The target is a Fur family transcriptional regulator from Mycolicibacterium.

Target sequence: MTRWLSPEHAQLRQTLLALLSHGRAVTTAELRTRIVDDHGFSDVTHETVYRHLDAMSRTGHVRRITHRGRRHIYWTRRSSAVSALHGQDR

Starting minibinder sequence: MTDFERFLEFFRRQVESGAMSDEQIVEFFVVNLDIFRYKGEISEEEYRRELRAFRRALRRRRAQ

Here is the predicted structure of the unmutated complex.
């Protein structure tokens, strides 16, 4: 029972983060397609990609986005904090 | 033996085996070090120390 990611899964996470660094929200399915087709992860399933994205969301590296009326989850890279001067929670 | 100590031992063996490129070494160490920090198994200060030590070791490796 290892408590750490394998080298392959660590590489997978870094690749997913790089794909999200372009600033667009991307679905799990599109991310999976890109890593399989363009990055050599031939055996990676949708579920495996989702699990890594979910874990990275919990550790603060990505943000999960749900849209009203859409069934798919989108992901974005968590960038540096944006000033909350125009936000809420004063 | 803590899980972090087990990780470091496993990491050392992986590097010594020659199975990983320098890029894979960096990815493997940094991703997992961050996980140990977020789980609270190492402190923020320990995280920074380990990362600095790793960066120094990597520079020495590349200079050979």
């Amino acid at each position: 029972m290892t408590r750490w990611l394998s080298p392959e899964h660590a590489q997978l996470r870094q690749t997913l983060l790089a794909l999200l660094s372009h600033g667009r929200a991307v679905t799990t399915a599109e991310l999976r397609t890109r890593i399989v087709d363009d990055h050599g992860f031939s055996d990676v399933t949708h579920e495996t990609v989702y699990r890594h994205l979910d874990a990275m969301s919990r550790t603060g590296h990505v943000r999960r986005i749900t849209h009203r009326g859409r069934r798919h989850i989108y992901w974005t890279r968590r960038s540096s904090a944006v000033s909350a001067l125009h936000g809420q929670d004063r | 033996m803590t899980d972090f100590e087990r990780f470091l031992e496993f990491f050392r063996r992986q590097v010594e085996s020659g199975a990983m490129s320098d890029e894979q070494i960096v990815e493997f160490f940094v991703v997992n070090l961050d996980i140990f920090r977020y789980k609270g198994e190492i402190s923020e200060e320990e995280y920074r120390r380990e990362l600095r030590a790793f960066r120094r070791a990597l520079r020495r490796r590349r200079a050979q």

However plausible they seem, the structures and binding effects described here are all computed, not measured.

The first step makes four swaps in the binder's second helix. Relative to the starting design, Glu27Ser/Phe28Tyr/Asp34Leu/Lys39Arg is predicted to favor complex formation. Tyr28 keeps the old ring's contacts with target Trp4, Ser6 and Pro7 and adds a hydrogen bond to Trp4. Where Lys39 brought a like charge near target Arg3, Arg39 hydrogen-bonds to that residue's backbone. Leu34 trades a hydrogen bond to target His61 for packing against His61 and Leu85. Ser27 retains target Gln14 but loses Gln11, and binder Val31 loses Gln14. The new interactions presumably outweigh the losses, though no single swap can be credited. This variant becomes the working design.

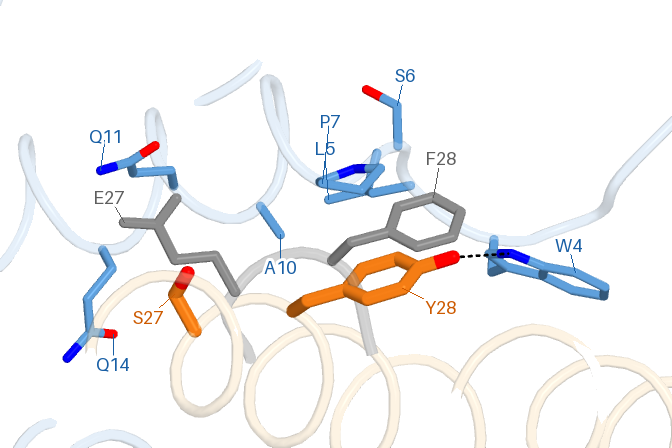
Phe28Tyr and Glu27Ser, with old side chains in gray and new ones in orange, beside target Trp4, Ser6, Pro7, Gln11 and Gln14 in blue. Throughout, dashed lines are the polar contacts of just the one model drawn; the text follows the consensus of the predictions, so the two can differ.

With Tyr28Ile included, the binder is expected to fall far short of the working design. Tyrosine lies against target Trp4, Ser6 and Pro7, whereas the isoleucine variant cannot be placed on the target with confidence. A short, branched side chain offers neither a flat face nor a hydroxyl, which probably explains the loss. Tyr28 stays.

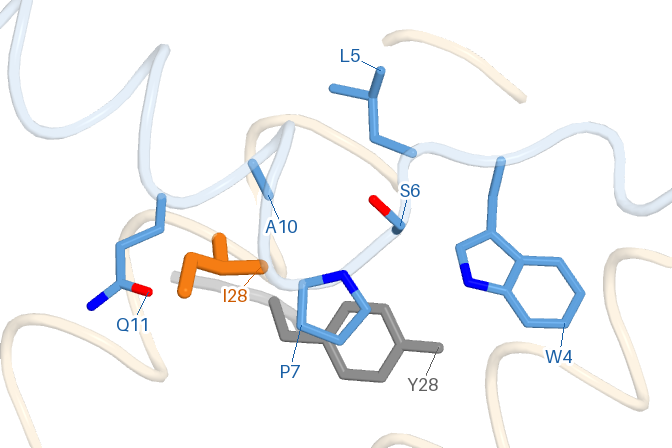
Tyr28Ile beside target Trp4, Ser6 and Pro7.

The Phe10Tyr/Leu34Ile/Tyr38Arg/Glu41Phe combination severely compromises predicted affinity and is dropped. In the working design, Phe10 rests on target Trp4, Leu34 on His61 and Leu85, and Tyr38 on Thr59 and His61, while the loop residue Glu41 has no lasting partner. The variant yields no reliable complex. Three contact points change in polarity, shape or charge, and any of them could be responsible.

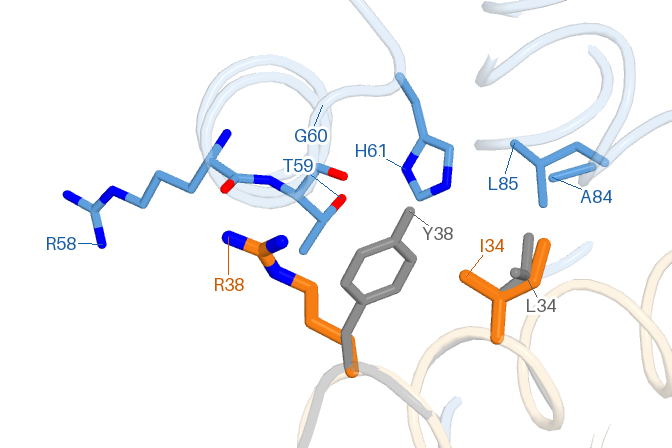
Leu34Ile and Tyr38Arg, overlaid on the earlier pose, near target Thr59, His61 and Leu85.

Relative to the working design, Arg39Gln seems in the model to strongly disfavor complex formation. Arginine hydrogen-bonds to the backbone of target Arg3, and with glutamine no dependable binding mode emerges. Glutamine can donate hydrogen bonds too, so the reach or the charged guanidinium group of arginine may be what counts. Arg39 is retained.

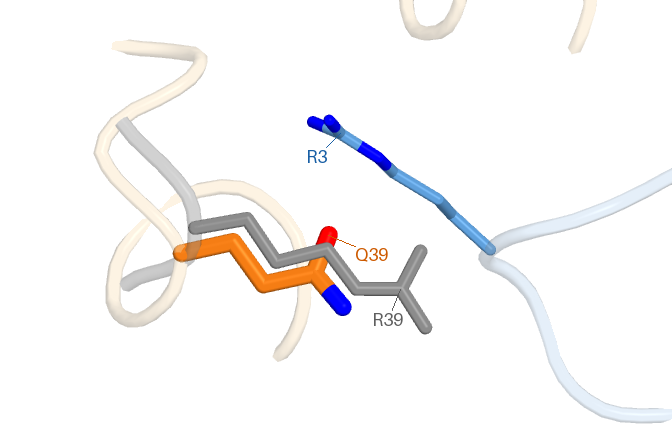
Arg39Gln next to target Arg3.

As long as it carries Phe10Gln/Gln24Arg/Tyr28Leu/Arg39Glu, the binder is predicted to trail the working design badly. Two rings that flank target Trp4 disappear, and glutamate cannot donate the hydrogen bond that Arg39 gives to the target backbone. Gln24 only grazed target Gln11. The variant's placement is uncertain, in keeping with the single swaps at binder positions 28 and 39, and it is set aside.

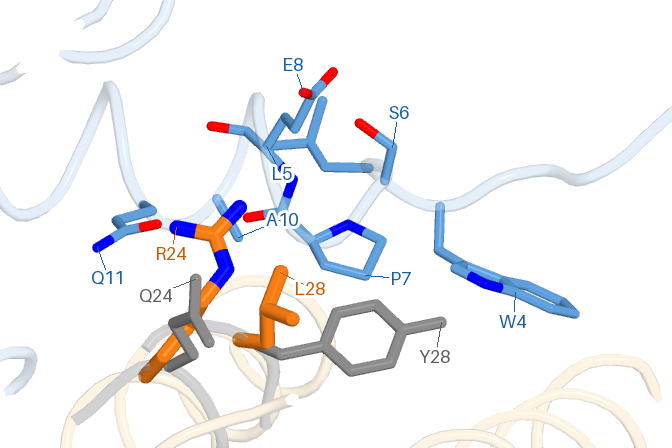
Tyr28Leu and Gln24Arg, superimposed on the earlier pose, with target Trp4, Pro7 and Gln11.

The next step, Asp3Ser/Phe7Asp/Val30Leu/Val31Glu, sharply lowers computed affinity and is not kept. It removes the salt bridge from binder Asp3 to target Arg3 and puts acids at two nonpolar contacts, those of Phe7 with target Trp4 and Val31 with target Ala10 and Arg13. Val30 scarcely reached target Leu85. Stripping water from a carboxylate is costly, which may contribute, but there is no trustworthy structure in which to check.

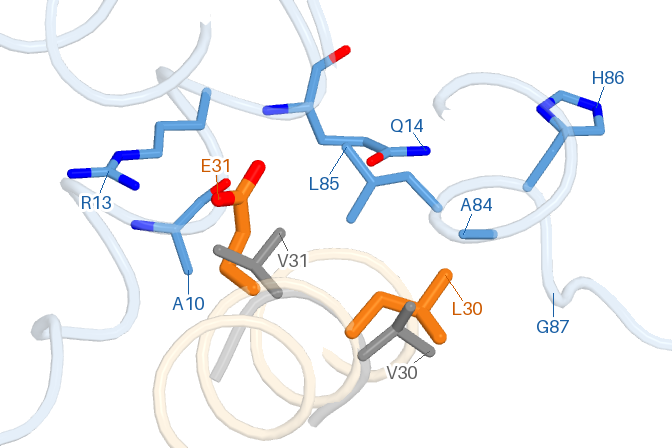
Val31Glu and Val30Leu, laid over the earlier pose, near target Ala10, Arg13 and Leu85.

Compared with the working design, Phe7Leu is predicted to make complex formation much less favorable. Phe7 extends from the binder's first helix to target Trp4, and the leucine variant finds no convincing fit. Because leucine is also hydrophobic, the result suggests that the indole needs the size or flat surface of an aromatic neighbor. Phe7 remains.

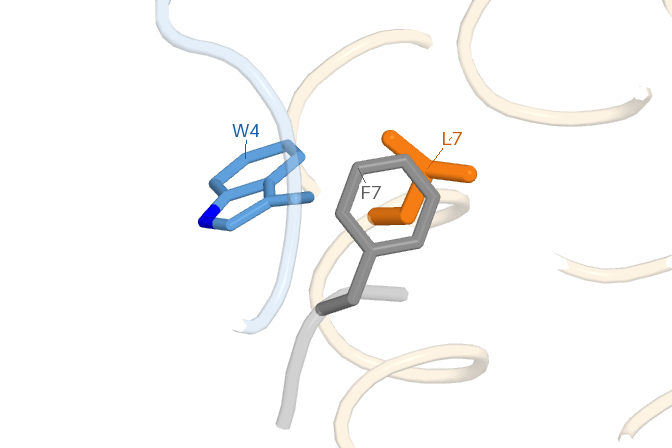
Phe7Leu beside target Trp4.

With Phe7Met/Gln24Glu/Tyr28Asp/Leu34Ala, the binder is expected to underperform the working design by a wide margin. It is modelled in a different pose, with Met7 against target Arg24 instead of Trp4. Asp28 touches and hydrogen-bonds to target Tyr74 but lies near the like charge of Glu30. Ala34 just brushes target His67, and Glu24 has no steady partner. Losing two rings around Trp4 may release the binder from its original site, and the new contacts do not appear to compensate. The swaps are discarded.

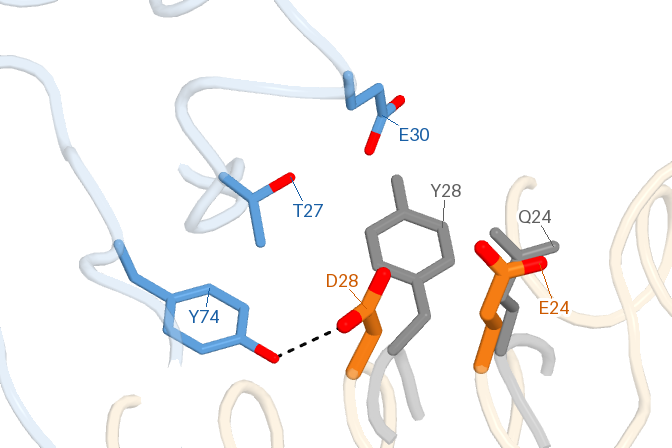
Tyr28Asp and Gln24Glu, with the old binder overlaid on the new pose, near target Thr27, Glu30 and Tyr74.

The Gln24Leu/Val30Met/Leu34Asp/Arg62Trp set greatly weakens predicted affinity, so the working design stands. Gln24, Val30 and Arg62 only skim target Gln11, Leu85 and Asp89, respectively, while Leu34 sits against His61 and Leu85. No credible complex results. The loss of leucine packing is a candidate cause, yet the starting design docks with Asp34, so the contacts do not fully explain the drop.

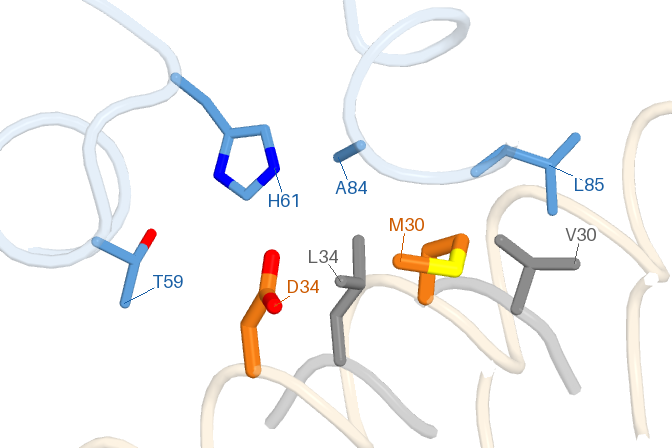
Leu34Asp and Val30Met near target Thr59, His61 and Leu85.

Relative to the working design, Asp3Trp/Arg6Asp/Tyr47Phe/Arg62Val is computed to disfavor the complex heavily. The first-helix swaps remove the salt bridge to target Arg3 and the long arginine side chain lying on target Trp4. They seem likelier causes than those in the third helix, where Tyr47 and Arg62 make little or no contact, but the bound arrangement is unresolved. None is carried forward.

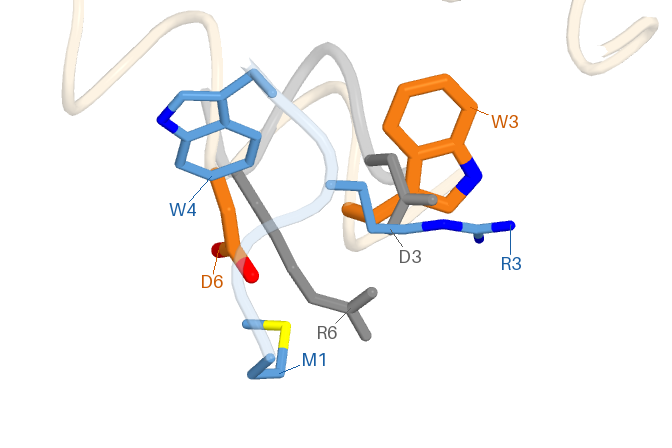
Asp3Trp and Arg6Asp beside target Met1, Arg3 and Trp4.

When Arg6Phe/Phe10Trp/Phe36His/Glu41Gln is included, the binder is predicted to bind far more weakly than the working design. Binder Arg6, Phe10 and Phe36 all touch target Trp4, whereas Glu41 makes no stable contact. Although all three replacements around the indole are aromatic, the variant has no well-defined pose and is rejected. The pocket apparently depends on particular shapes as well as on rings.

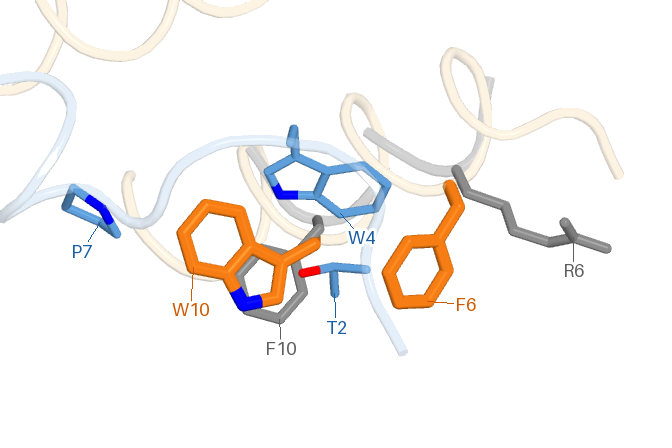
Phe10Trp and Arg6Phe, placed on the earlier pose, with target Thr2, Trp4 and Pro7.

The Asp3Glu/Tyr38Val/Glu41Ser/Arg59Asn step compromises modelled affinity and is not adopted. Glu3 still touches target Arg3 but lacks the salt bridge, and Val38 keeps target Thr59 while losing His61. Binder positions 41 and 59 have no steady contact before or after. Either lost interaction could account for the decline.

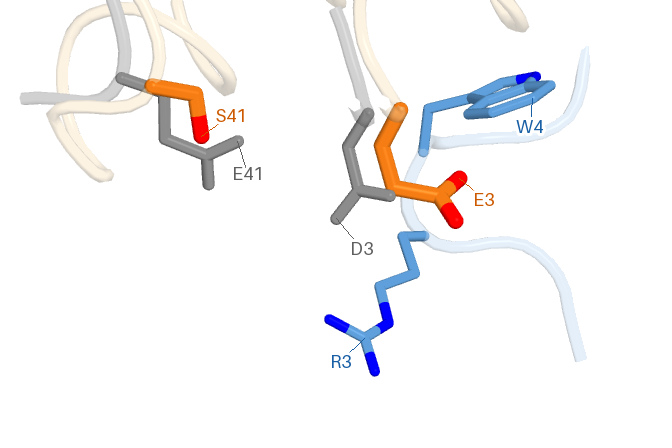
Asp3Glu and Glu41Ser, shown with target Arg3 and Trp4.

Against the working design, Tyr38Asp is predicted to strongly favor complex formation. Aspartate preserves the contacts with target Thr59 and His61 and adds a hydrogen bond to His61. Elsewhere, binder Ser27 gains contact with target Gln11. A compact carboxylate is a good acceptor for an imidazole NH, and this pairing probably underlies the gain. In effect, His61 recovers the kind of partner it lost in the first step, while binder Leu34 still packs against it. Asp38 joins the working design.

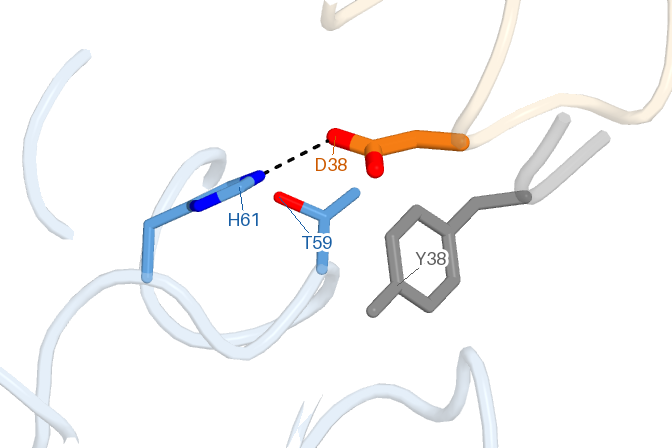
Tyr38Asp beside target Thr59 and His61.

With Phe7Val, the binder is expected to lag far behind this new working design. The phenyl ring that meets target Trp4 gives way to a small, branched side chain, and the complex can no longer be modelled reliably. As with leucine, the likely problem is lost ring packing, perhaps compounded by valine's weaker preference for helices. Phe7 is kept.

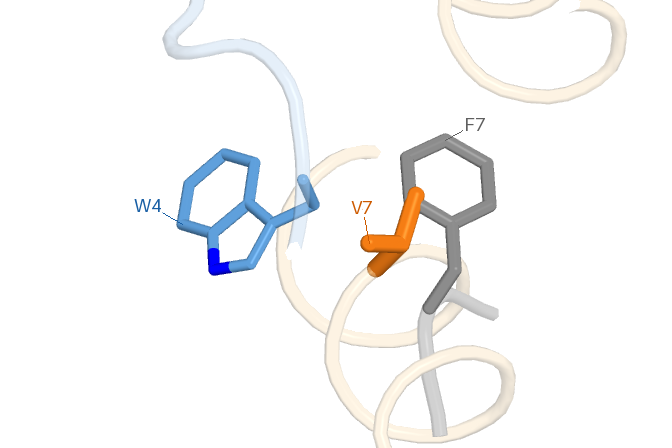
Phe7Val next to target Trp4.

The Leu34Met/Ile35Lys/Phe36Met/Arg37Asn combination cuts predicted affinity steeply and is abandoned. In this turn of the binder's second helix, Leu34 meets target His61, Ile35 meets Leu5, Phe36 meets Trp4, and Arg37 lightly touches His61. The variant settles into no clear binding mode. A charge facing Leu5 and a missing ring beside Trp4 are both plausible causes, but this step cannot separate them.

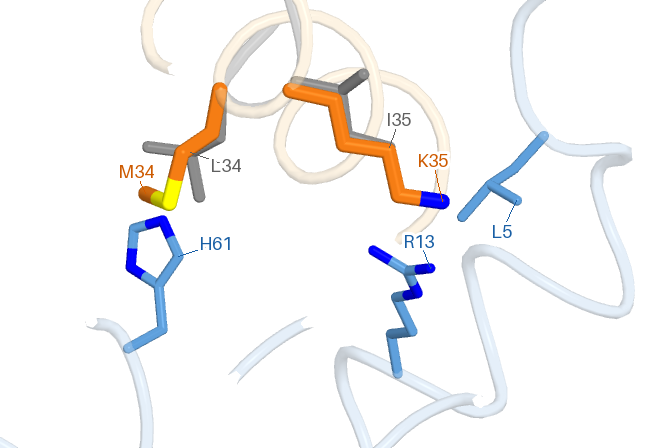
Leu34Met and Ile35Lys, overlaid on the earlier pose, near target Leu5, Arg13 and His61.

Relative to the working design, Asp3Glu seems to leave predicted complex formation essentially unaffected. By now binder Asp3 only brushes target Arg3 and Trp4, and Glu3 just grazes Trp4, so there is probably little to lose. This does not clear the same swap of a part in the earlier four-swap decline, when a salt bridge was at stake. Asp3 stays.

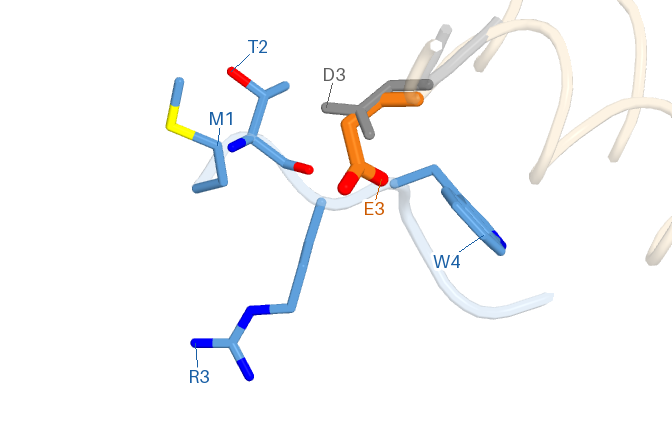
Asp3Glu near target Met1, Thr2, Arg3 and Trp4.

With Arg6Lys included, the binder is expected to track the working design closely. Lysine lies against target Trp4 as arginine does, suggesting that either long, positively charged side chain can cover this part of the indole. The working design keeps Arg6.

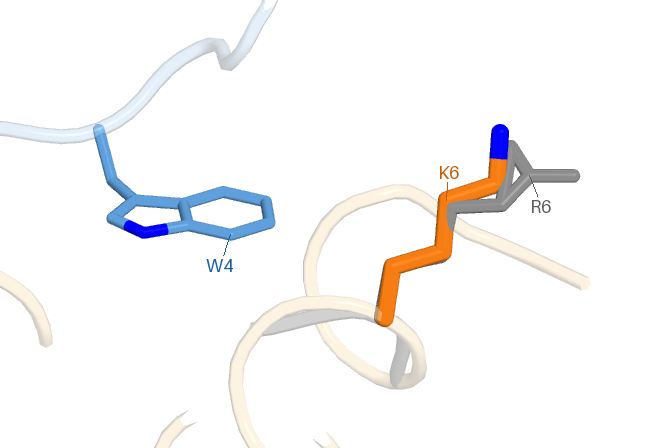
Arg6Lys beside target Trp4.

The best design overall carries Glu27Ser/Phe28Tyr/Asp34Leu/Tyr38Asp/Lys39Arg. Its interface is modelled with confidence, and it is predicted to bind far better than the starting design.

Final sequence: MTDFERFLEFFRRQVESGAMSDEQIVSYFVVNLLIFRDRGEISEEEYRRELRAFRRALRRRRAQ

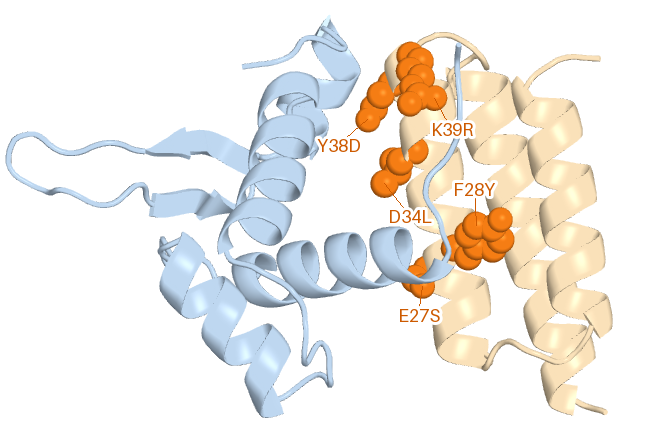
The whole final complex, with the target in pale blue, the binder in pale orange and the side chains that differ from the start as orange spheres.

The predictions favor a binder that encloses target Trp4, here with Arg6, Phe7 and Phe10 from the first helix and Tyr28, Asn32 and Phe36 from the second. Single swaps argue for aromatic rings at binder positions 7 and 28 and allow arginine or lysine at 6, while the case for Phe10 and Phe36 rests on their contacts and on combined swaps. The same target loop is held through its backbone, at Arg3 by binder Arg39 and at Leu5 by binder Asn32, which is never varied.

At target Thr59 and His61, the predictions favor a hydrogen-bonding aspartate at binder position 38, with Leu34 alongside. Nonpolar binder side chains fill out the interface, with Met20 on target Pro7, Val31 on Ala10, Arg13 and Gln14, and Ile35 on Leu5, while binder Ser27 meets target Gln11 and Gln14. Binder position 3 accepts either acid in the final setting. The clearest things to avoid are aliphatic replacements for the rings at 7 and 28 and glutamine at 39. Less certainly, the predictions also discourage new charges at the nonpolar contacts and reshaping several sides of the Trp4 pocket at once.